A binder for the cyclophilin TM1367-like domain-containing protein faced a chemically mixed site. The target's strands presented aromatic rings, a nearby helix and loops added proline and isoleucine, and acidic and basic side chains lay among them. The problem was to cover the nonpolar surface without leaving polar groups cut off from both water and a partner. Every structure and every effect on binding described here was predicted by computation rather than measured.

Target sequence: MGERGVEMRLRIRFESAECEVELYEEWAPETVRAIADALPIKSTANRWGDEIYFTTQVAVEKEENSKDVVELGDVAYWIPGKAICLFFGKTPISDDKIRPASAVNVIGRIVNSMEGLKGVADGESVVVERA

Starting minibinder, 94 residues: SEKMRKIMVKKLKVLTRYLFKLAAKKVKRVAAAAKKATSSESFAAVKKAQEKVDELINKIRELGKLVYKLEKTGKFDAEKFAKILEEVLDLLAQ

Predicted starting complex, target first:
Amino acid sequence: MGERGVEMRLRIRFESAECEVELYEEWAPETVRAIADALPIKSTANRWGDEIYFTTQVAVEKEENSKDVVELGDVAYWIPGKAICLFFGKTPISDDKIRPASAVNVIGRIVNSMEGLKGVADGESVVVERA
Amino acid sequence: SEKMRKIMVKKLKVLTRYLFKLAAKKVKRVAAAAKKATSSESFAAVKKAQEKVDELINKIRELGKLVYKLEKTGKFDAEKFAKILEEVLDLLAQ
Repeated sequence: MGERGVEMRLRIRFESAECEVELYEEWAPETVRAIADALPIKSTANRWGDEIYFTTQVAVEKEENSKDVVELGDVAYWIPGKAICLFFGKTPISDDKIRPASAVNVIGRIVNSMEGLKGVADGESVVVERA
Repeated sequence: SEKMRKIMVKKLKVLTRYLFKLAAKKVKRVAAAAKKATSSESFAAVKKAQEKVDELINKIRELGKLVYKLEKTGKFDAEKFAKILEEVLDLLAQ
């Protein structure tokens, strides 16, 4: 059992797929609380290689658990775009490591199958809600 | 050739990551200016700067998409890449 602090489970639904994620307050307290306070979030998906990101109304400027290399299945918040990011493979600028556009607050994990995410297209509607 | 394609992809990815690093510095400067803004004139200036940084980031993401297409398909629109790169460099110089 990994120690990640208080867990908040979310469902992220696209038109063609859905996934569940867990956010960890101990990793990124201000970011996770701000996301919780903003639920439900409705947005439009952007596809960038094997990353999906979508802009939110969440406005966090603090770097928390900030990384410029992420792991498969990481969920993150990208400050420049006010965006939640799902990493399910390599981005267009990745080498042998998964590299976001710039450093991201790593806030949680995708906790179920990521395979359906590969079918999510640019421009799909997205809804984020408590699971 | 496949060997040449892999070399090009690697180098273009390194370039694109470096451009994002430069853009991230501008993001931090605009964010700092936004915290200091106190007048309608300074708010307008910050909004315009934010729009330019958003444009910059979007163009660098486009460069990434062109590199991705080269990697996945072998097809590379070098003229489009050069044009977008010039626009990125112009925005970085402002």

The binder met the site with its first two helices. Each mutant was made from, and compared with, the best design so far.

## Mutant 1

L12→M with Y68→E gave a large predicted loss. Binder L12, in helix 1, had made no steady target contact, whereas Y68, in helix 2, had rested on target G49 and P92. A carboxylate may have suited that uncharged patch poorly, but the mutant had no reliable pose in which to check this.

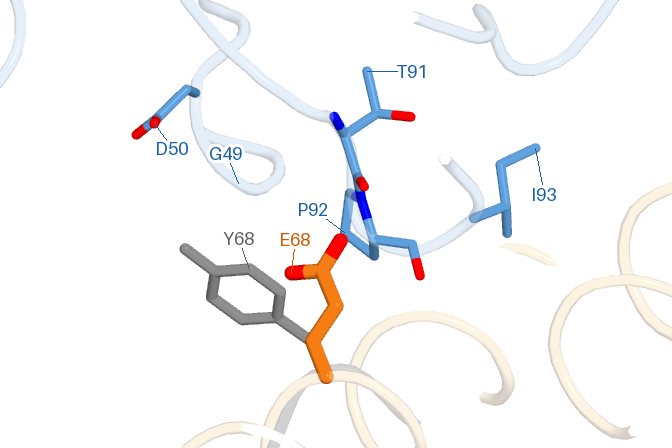
Y68→E near target G49 and P92, with the mutant laid onto the earlier pose, the old side chain gray, the new one orange and target residues blue. These views use one predicted model apiece and draw its polar contacts as dashes; only those that persist from model to model count as bonds in the text.

## Mutant 2

With K13→N and R61→Y, predicted affinity decreased sharply. In helix 1, K13 had touched target I93 and S94 and hydrogen-bonded to the S94 backbone. The shorter asparagine kept I93 but bonded to the target's P92 backbone instead. In helix 2, Y61 retained arginine's aromatic neighbors without the backbone hydrogen bond to target W48. Either edit could have been responsible.

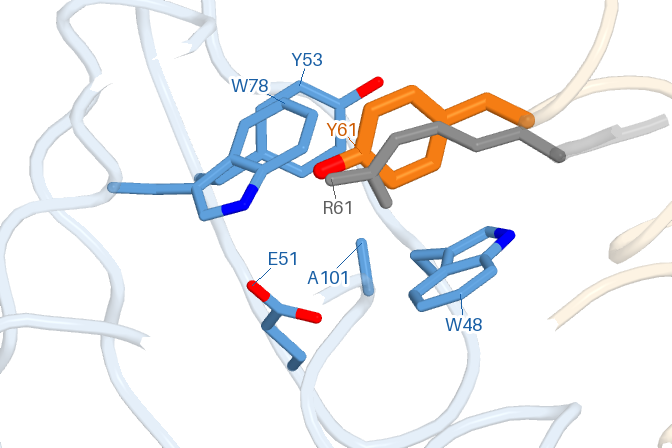
R61→Y among target W48, Y53 and W78.

## Mutant 3

The mutant carrying I57→V and G64→Q, both in helix 2, was far inferior by the score. It could not be placed with confidence. Valine may have fallen short of target W78, which isoleucine had reached, or glutamine may have crowded target P92 and I93, which glycine had only grazed.

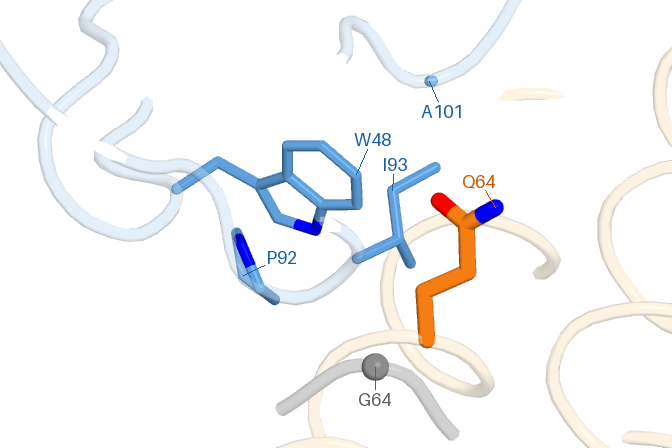
G64→Q beside target W48, P92 and I93.

## Mutant 4

K28→R and D54→R were expected to make a much weaker binder. Although arginine preserved the charge at position 28 in helix 1, the salt bridge to target E63 disappeared, as did that between binder K35 and target E61. Position 54, in helix 2, only brushed target P80 before and after. The lost ion pairs offered a plausible explanation.

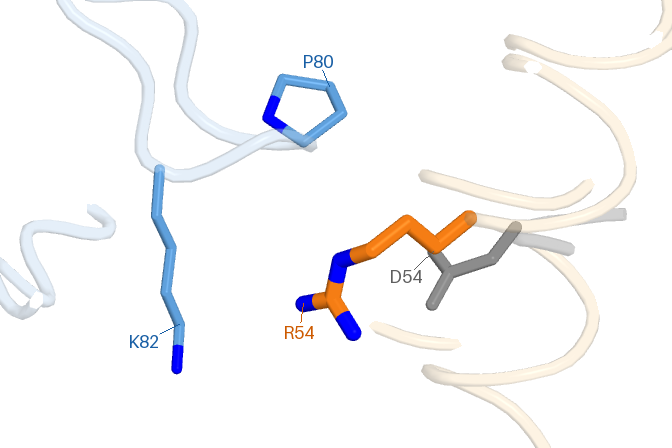
D54→R near target P80 and K82.

## Mutant 5

A large predicted loss followed G64→W and Y68→T. The tryptophan lay against target W48 and P92, threonine gave up tyrosine's contacts with target G49 and P92, and the binder adopted a different pose. Fitting an indole where there had been no side chain may have forced the move.

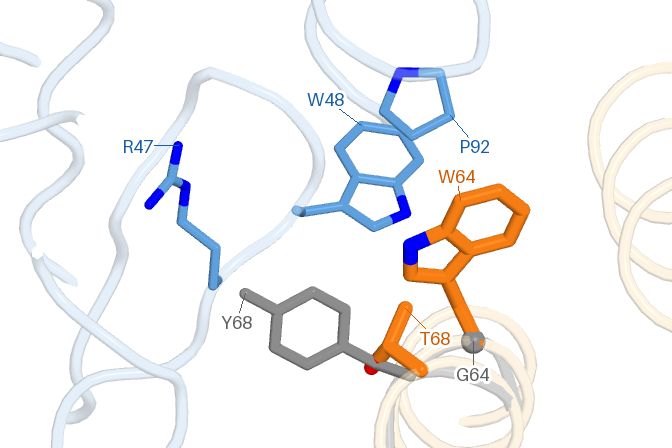
G64→W and Y68→T near target R47, W48 and P92, with the old binder laid onto the new pose.

## Mutant 6

Combining K13→E with I57→V greatly decreased predicted affinity. No dependable pose emerged. A glutamate side chain could not donate a hydrogen bond to the target's S94 backbone as lysine could, and valine offered less surface to target W78, so both edits were suspect.

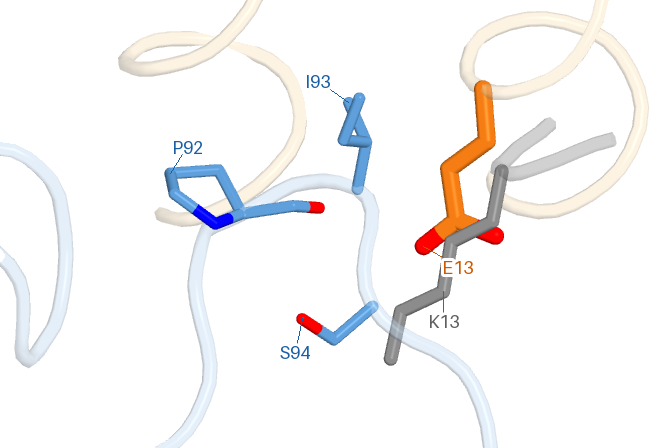
K13→E beside target P92, I93 and S94.

## Mutant 7

R61→F with K65→M gave a large predicted gain. Binder F61 kept the backbone hydrogen bond to target W48 and the contacts with W48, Y53 and W78, and also reached target A101. One turn along helix 2, methionine touched W48 as lysine had. Nonpolar side chains probably suited this aromatic cluster because they could be buried without stripping water from a charge. Both edits were carried forward.

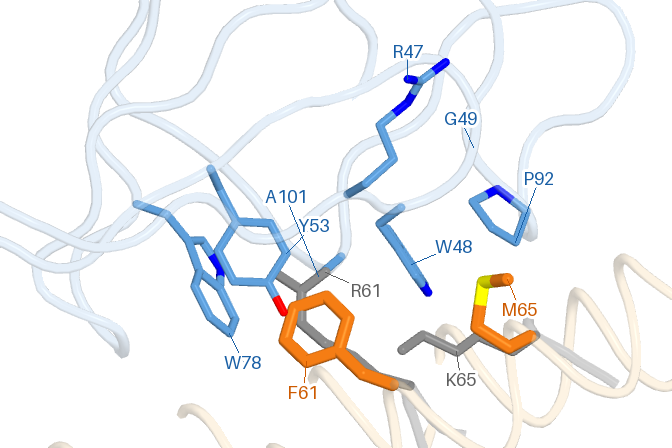
R61→F and K65→M with target W48, Y53, W78 and A101.

## Mutant 8

R17→L and F20→W, both in helix 1, left the design far inferior by the score. Leucine still touched target I93 but lost arginine's hydrogen bond to its backbone and the contact with target R99. Tryptophan kept phenylalanine's contacts with target W48, W78 and A101, but not I93. A looser hold on the I93 loop may have explained the result.

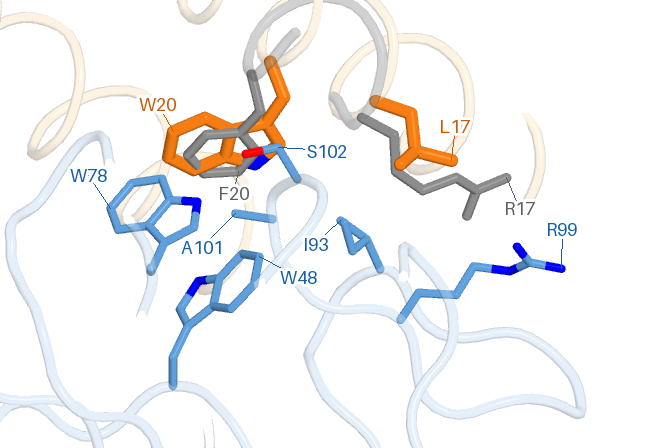
F20→W and R17→L near target W48, W78, I93 and R99.

## Mutant 9

After R17→W and M65→W, predicted affinity was essentially unchanged, and neither edit was kept. Binder W17 stayed against target I93, losing the hydrogen bond but also removing a positive charge near target R99. Binder W65 spread beyond target W48 to R47 and G49. These effects may have canceled, and the bond from position 17 was evidently dispensable in this combination.

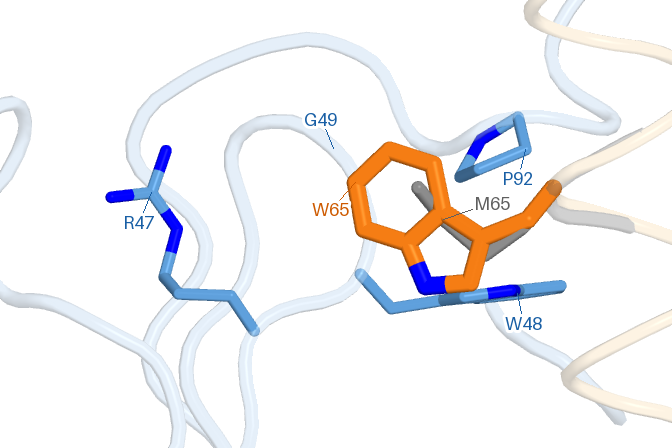
M65→W beside target R47, W48 and G49.

## Mutant 10

K13→L together with R17→Q was expected to yield a far weaker binder. Glutamine preserved the hydrogen bond to the target's I93 backbone, though not the contact with R99. Leucine touched target I93 but lost S94 entirely. Since position 17 had tolerated a change in mutant 9, the removal of K13 seemed the likelier cause, although it was not tested alone.

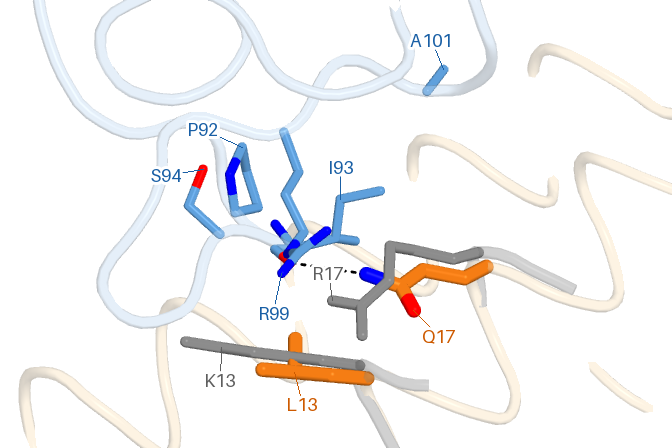
R17→Q and K13→L near target I93, S94 and R99.

## Mutant 11

With K35→H and G64→W, predicted affinity decreased steeply. The mutant's placement was uncertain. Histidine, shorter and mostly neutral, was unlikely to maintain the salt bridge from helix 1 to target E61. Tryptophan again introduced bulk where glycine had skimmed target W48, P92 and I93, perhaps preventing a close approach.

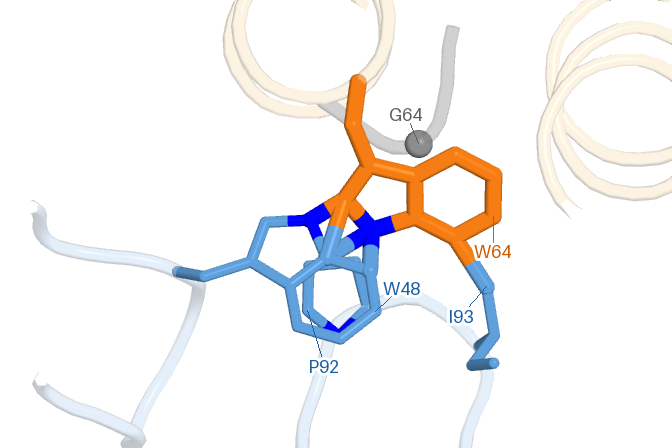
G64→W with target W48, P92 and I93.

## Mutant 12

With V27→F and I57→F, predicted affinity increased. In helix 1, valine had touched only target P80, whereas F27 also reached I79. In helix 2, F57 met target W78 and P80, as isoleucine had in the best design so far. The two rings probably covered the nonpolar surface around the proline more fully, though their contributions could not be separated. Both edits were carried forward.

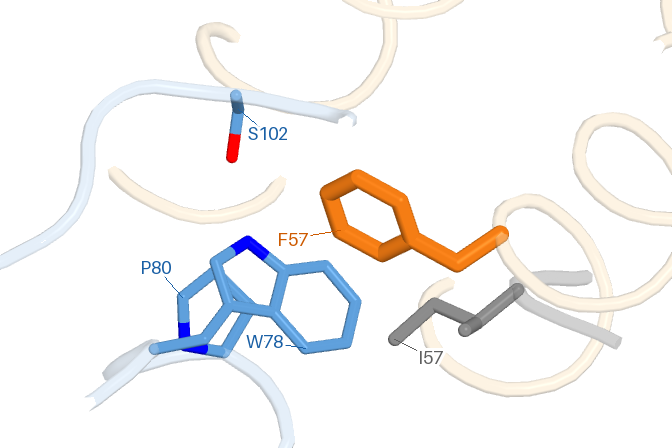
I57→F beside target W78 and P80.

## Mutant 13

A24→K and A44→L produced no appreciable predicted gain or loss and were not retained. In helix 1, K24 turned a glancing contact with target S102 into a steady one and formed a salt bridge with target E63. Position 44, in helix 2, made no lasting contact either way. The new ion pair may only have repaid the cost of desolvating and ordering the lysine.

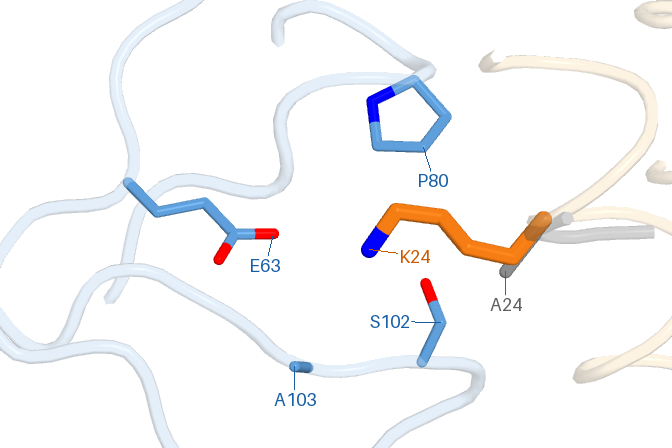
A24→K near target E63 and S102.

## Mutant 14

The Y68→Q and A93→S mutant was about level by the score, so the best design so far stood. Glutamine kept the contact with target P92 but not G49, while binder position 93, in helix 3, had no steady target partner. An aromatic ring therefore appeared unnecessary at position 68.

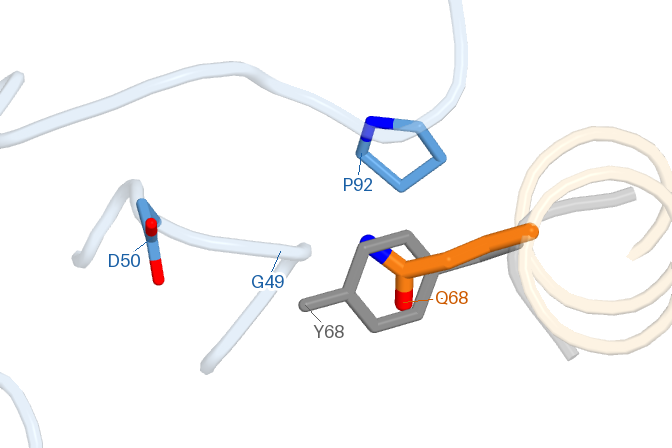
Y68→Q beside target G49, D50 and P92.

## Mutant 15

F27→Y and L89→F left predicted affinity about where it was, and neither was adopted. Binder Y27 remained against target I79 and P80 and hydrogen-bonded to target E61, but binder K35 lost its salt bridge to that glutamate. One polar interaction may simply have replaced another. Position 89, in helix 3, did not engage the target before or after.

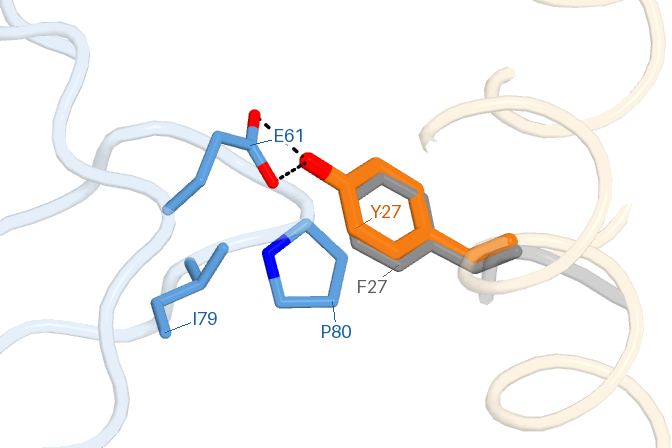
F27→Y with target E61, I79 and P80.

## Mutant 16

F20→V and F27→I brought a large predicted loss. Binder V20 touched target A101 and S102 but no longer W48 or I93, and binder I27 kept target P80 but lost I79. The salt bridges from binder K28 and K35 also vanished. The smaller, β-branched side chains probably could not span the surfaces that the rings had covered.

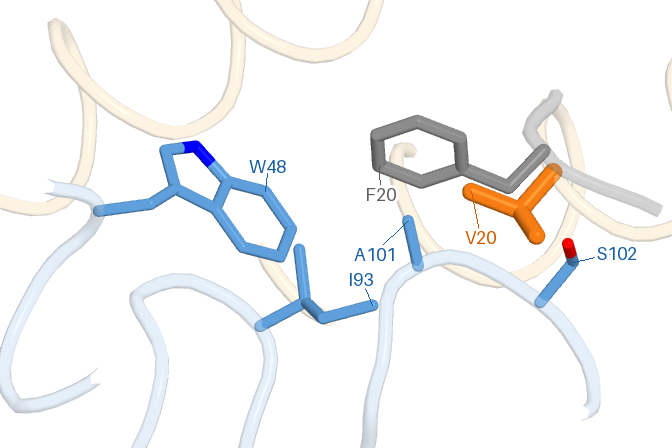
F20→V among target W48, I93, A101 and S102.

## Mutant 17

With F57→Y and M65→K, the binder was expected to be about as strong as before, and the edits were set aside. Tyrosine retained the contacts with target W78 and P80, and lysine the contact with target W48. This tolerance of lysine suggested that F61 had supplied most of the predicted gain in mutant 7, unless Y57 masked a cost here.

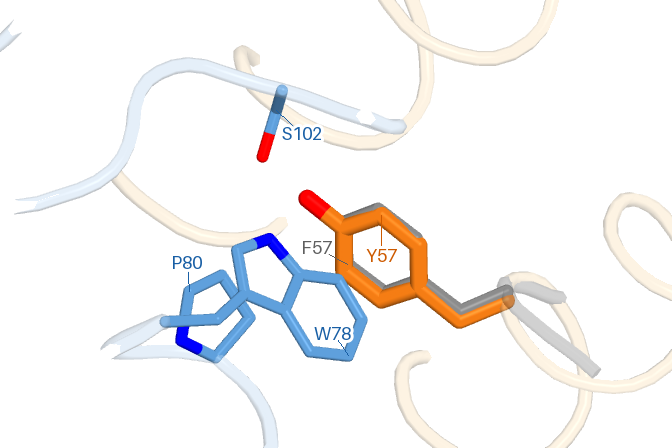
F57→Y near target W78, P80 and S102.

## The resulting design

The best design overall carried V27→F, I57→F, R61→F and K65→M. It was far superior to the start by the score, and its interface was predicted with confidence.

Final sequence: SEKMRKIMVKKLKVLTRYLFKLAAKKFKRVAAAAKKATSSESFAAVKKAQEKVDELFNKIFELGMLVYKLEKTGKFDAEKFAKILEEVLDLLAQ

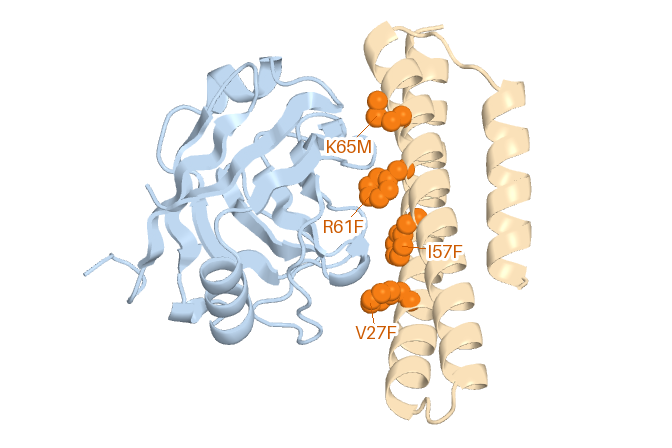
The final complex, with the target pale blue, the binder pale orange and the side chains that differ from the start as orange spheres.

The predictions favored an aromatic core shared between two binder helices: F61 against target W48, Y53, W78 and A101, F20 across target W48, I93 and A101, and phenylalanine or tyrosine at positions 27 and 57 around target P80. At the edges, they favored keeping the binder's lysines, K13 for the target's S94 backbone and K28 and K35 for target E63 and E61. Binder position 65 accepted methionine, lysine or tryptophan, position 17 arginine or tryptophan, and position 68 tyrosine or glutamine. An additional salt bridge from position 24 brought no predicted gain.

Because edits came in pairs, the cautions for individual binder positions remained inferences. The predictions favored avoiding a bulky replacement for G64, the removal of K13, a smaller or larger residue in place of F20, valine at position 57, an acid at position 68, and changes that broke both salt bridges to the target's glutamates.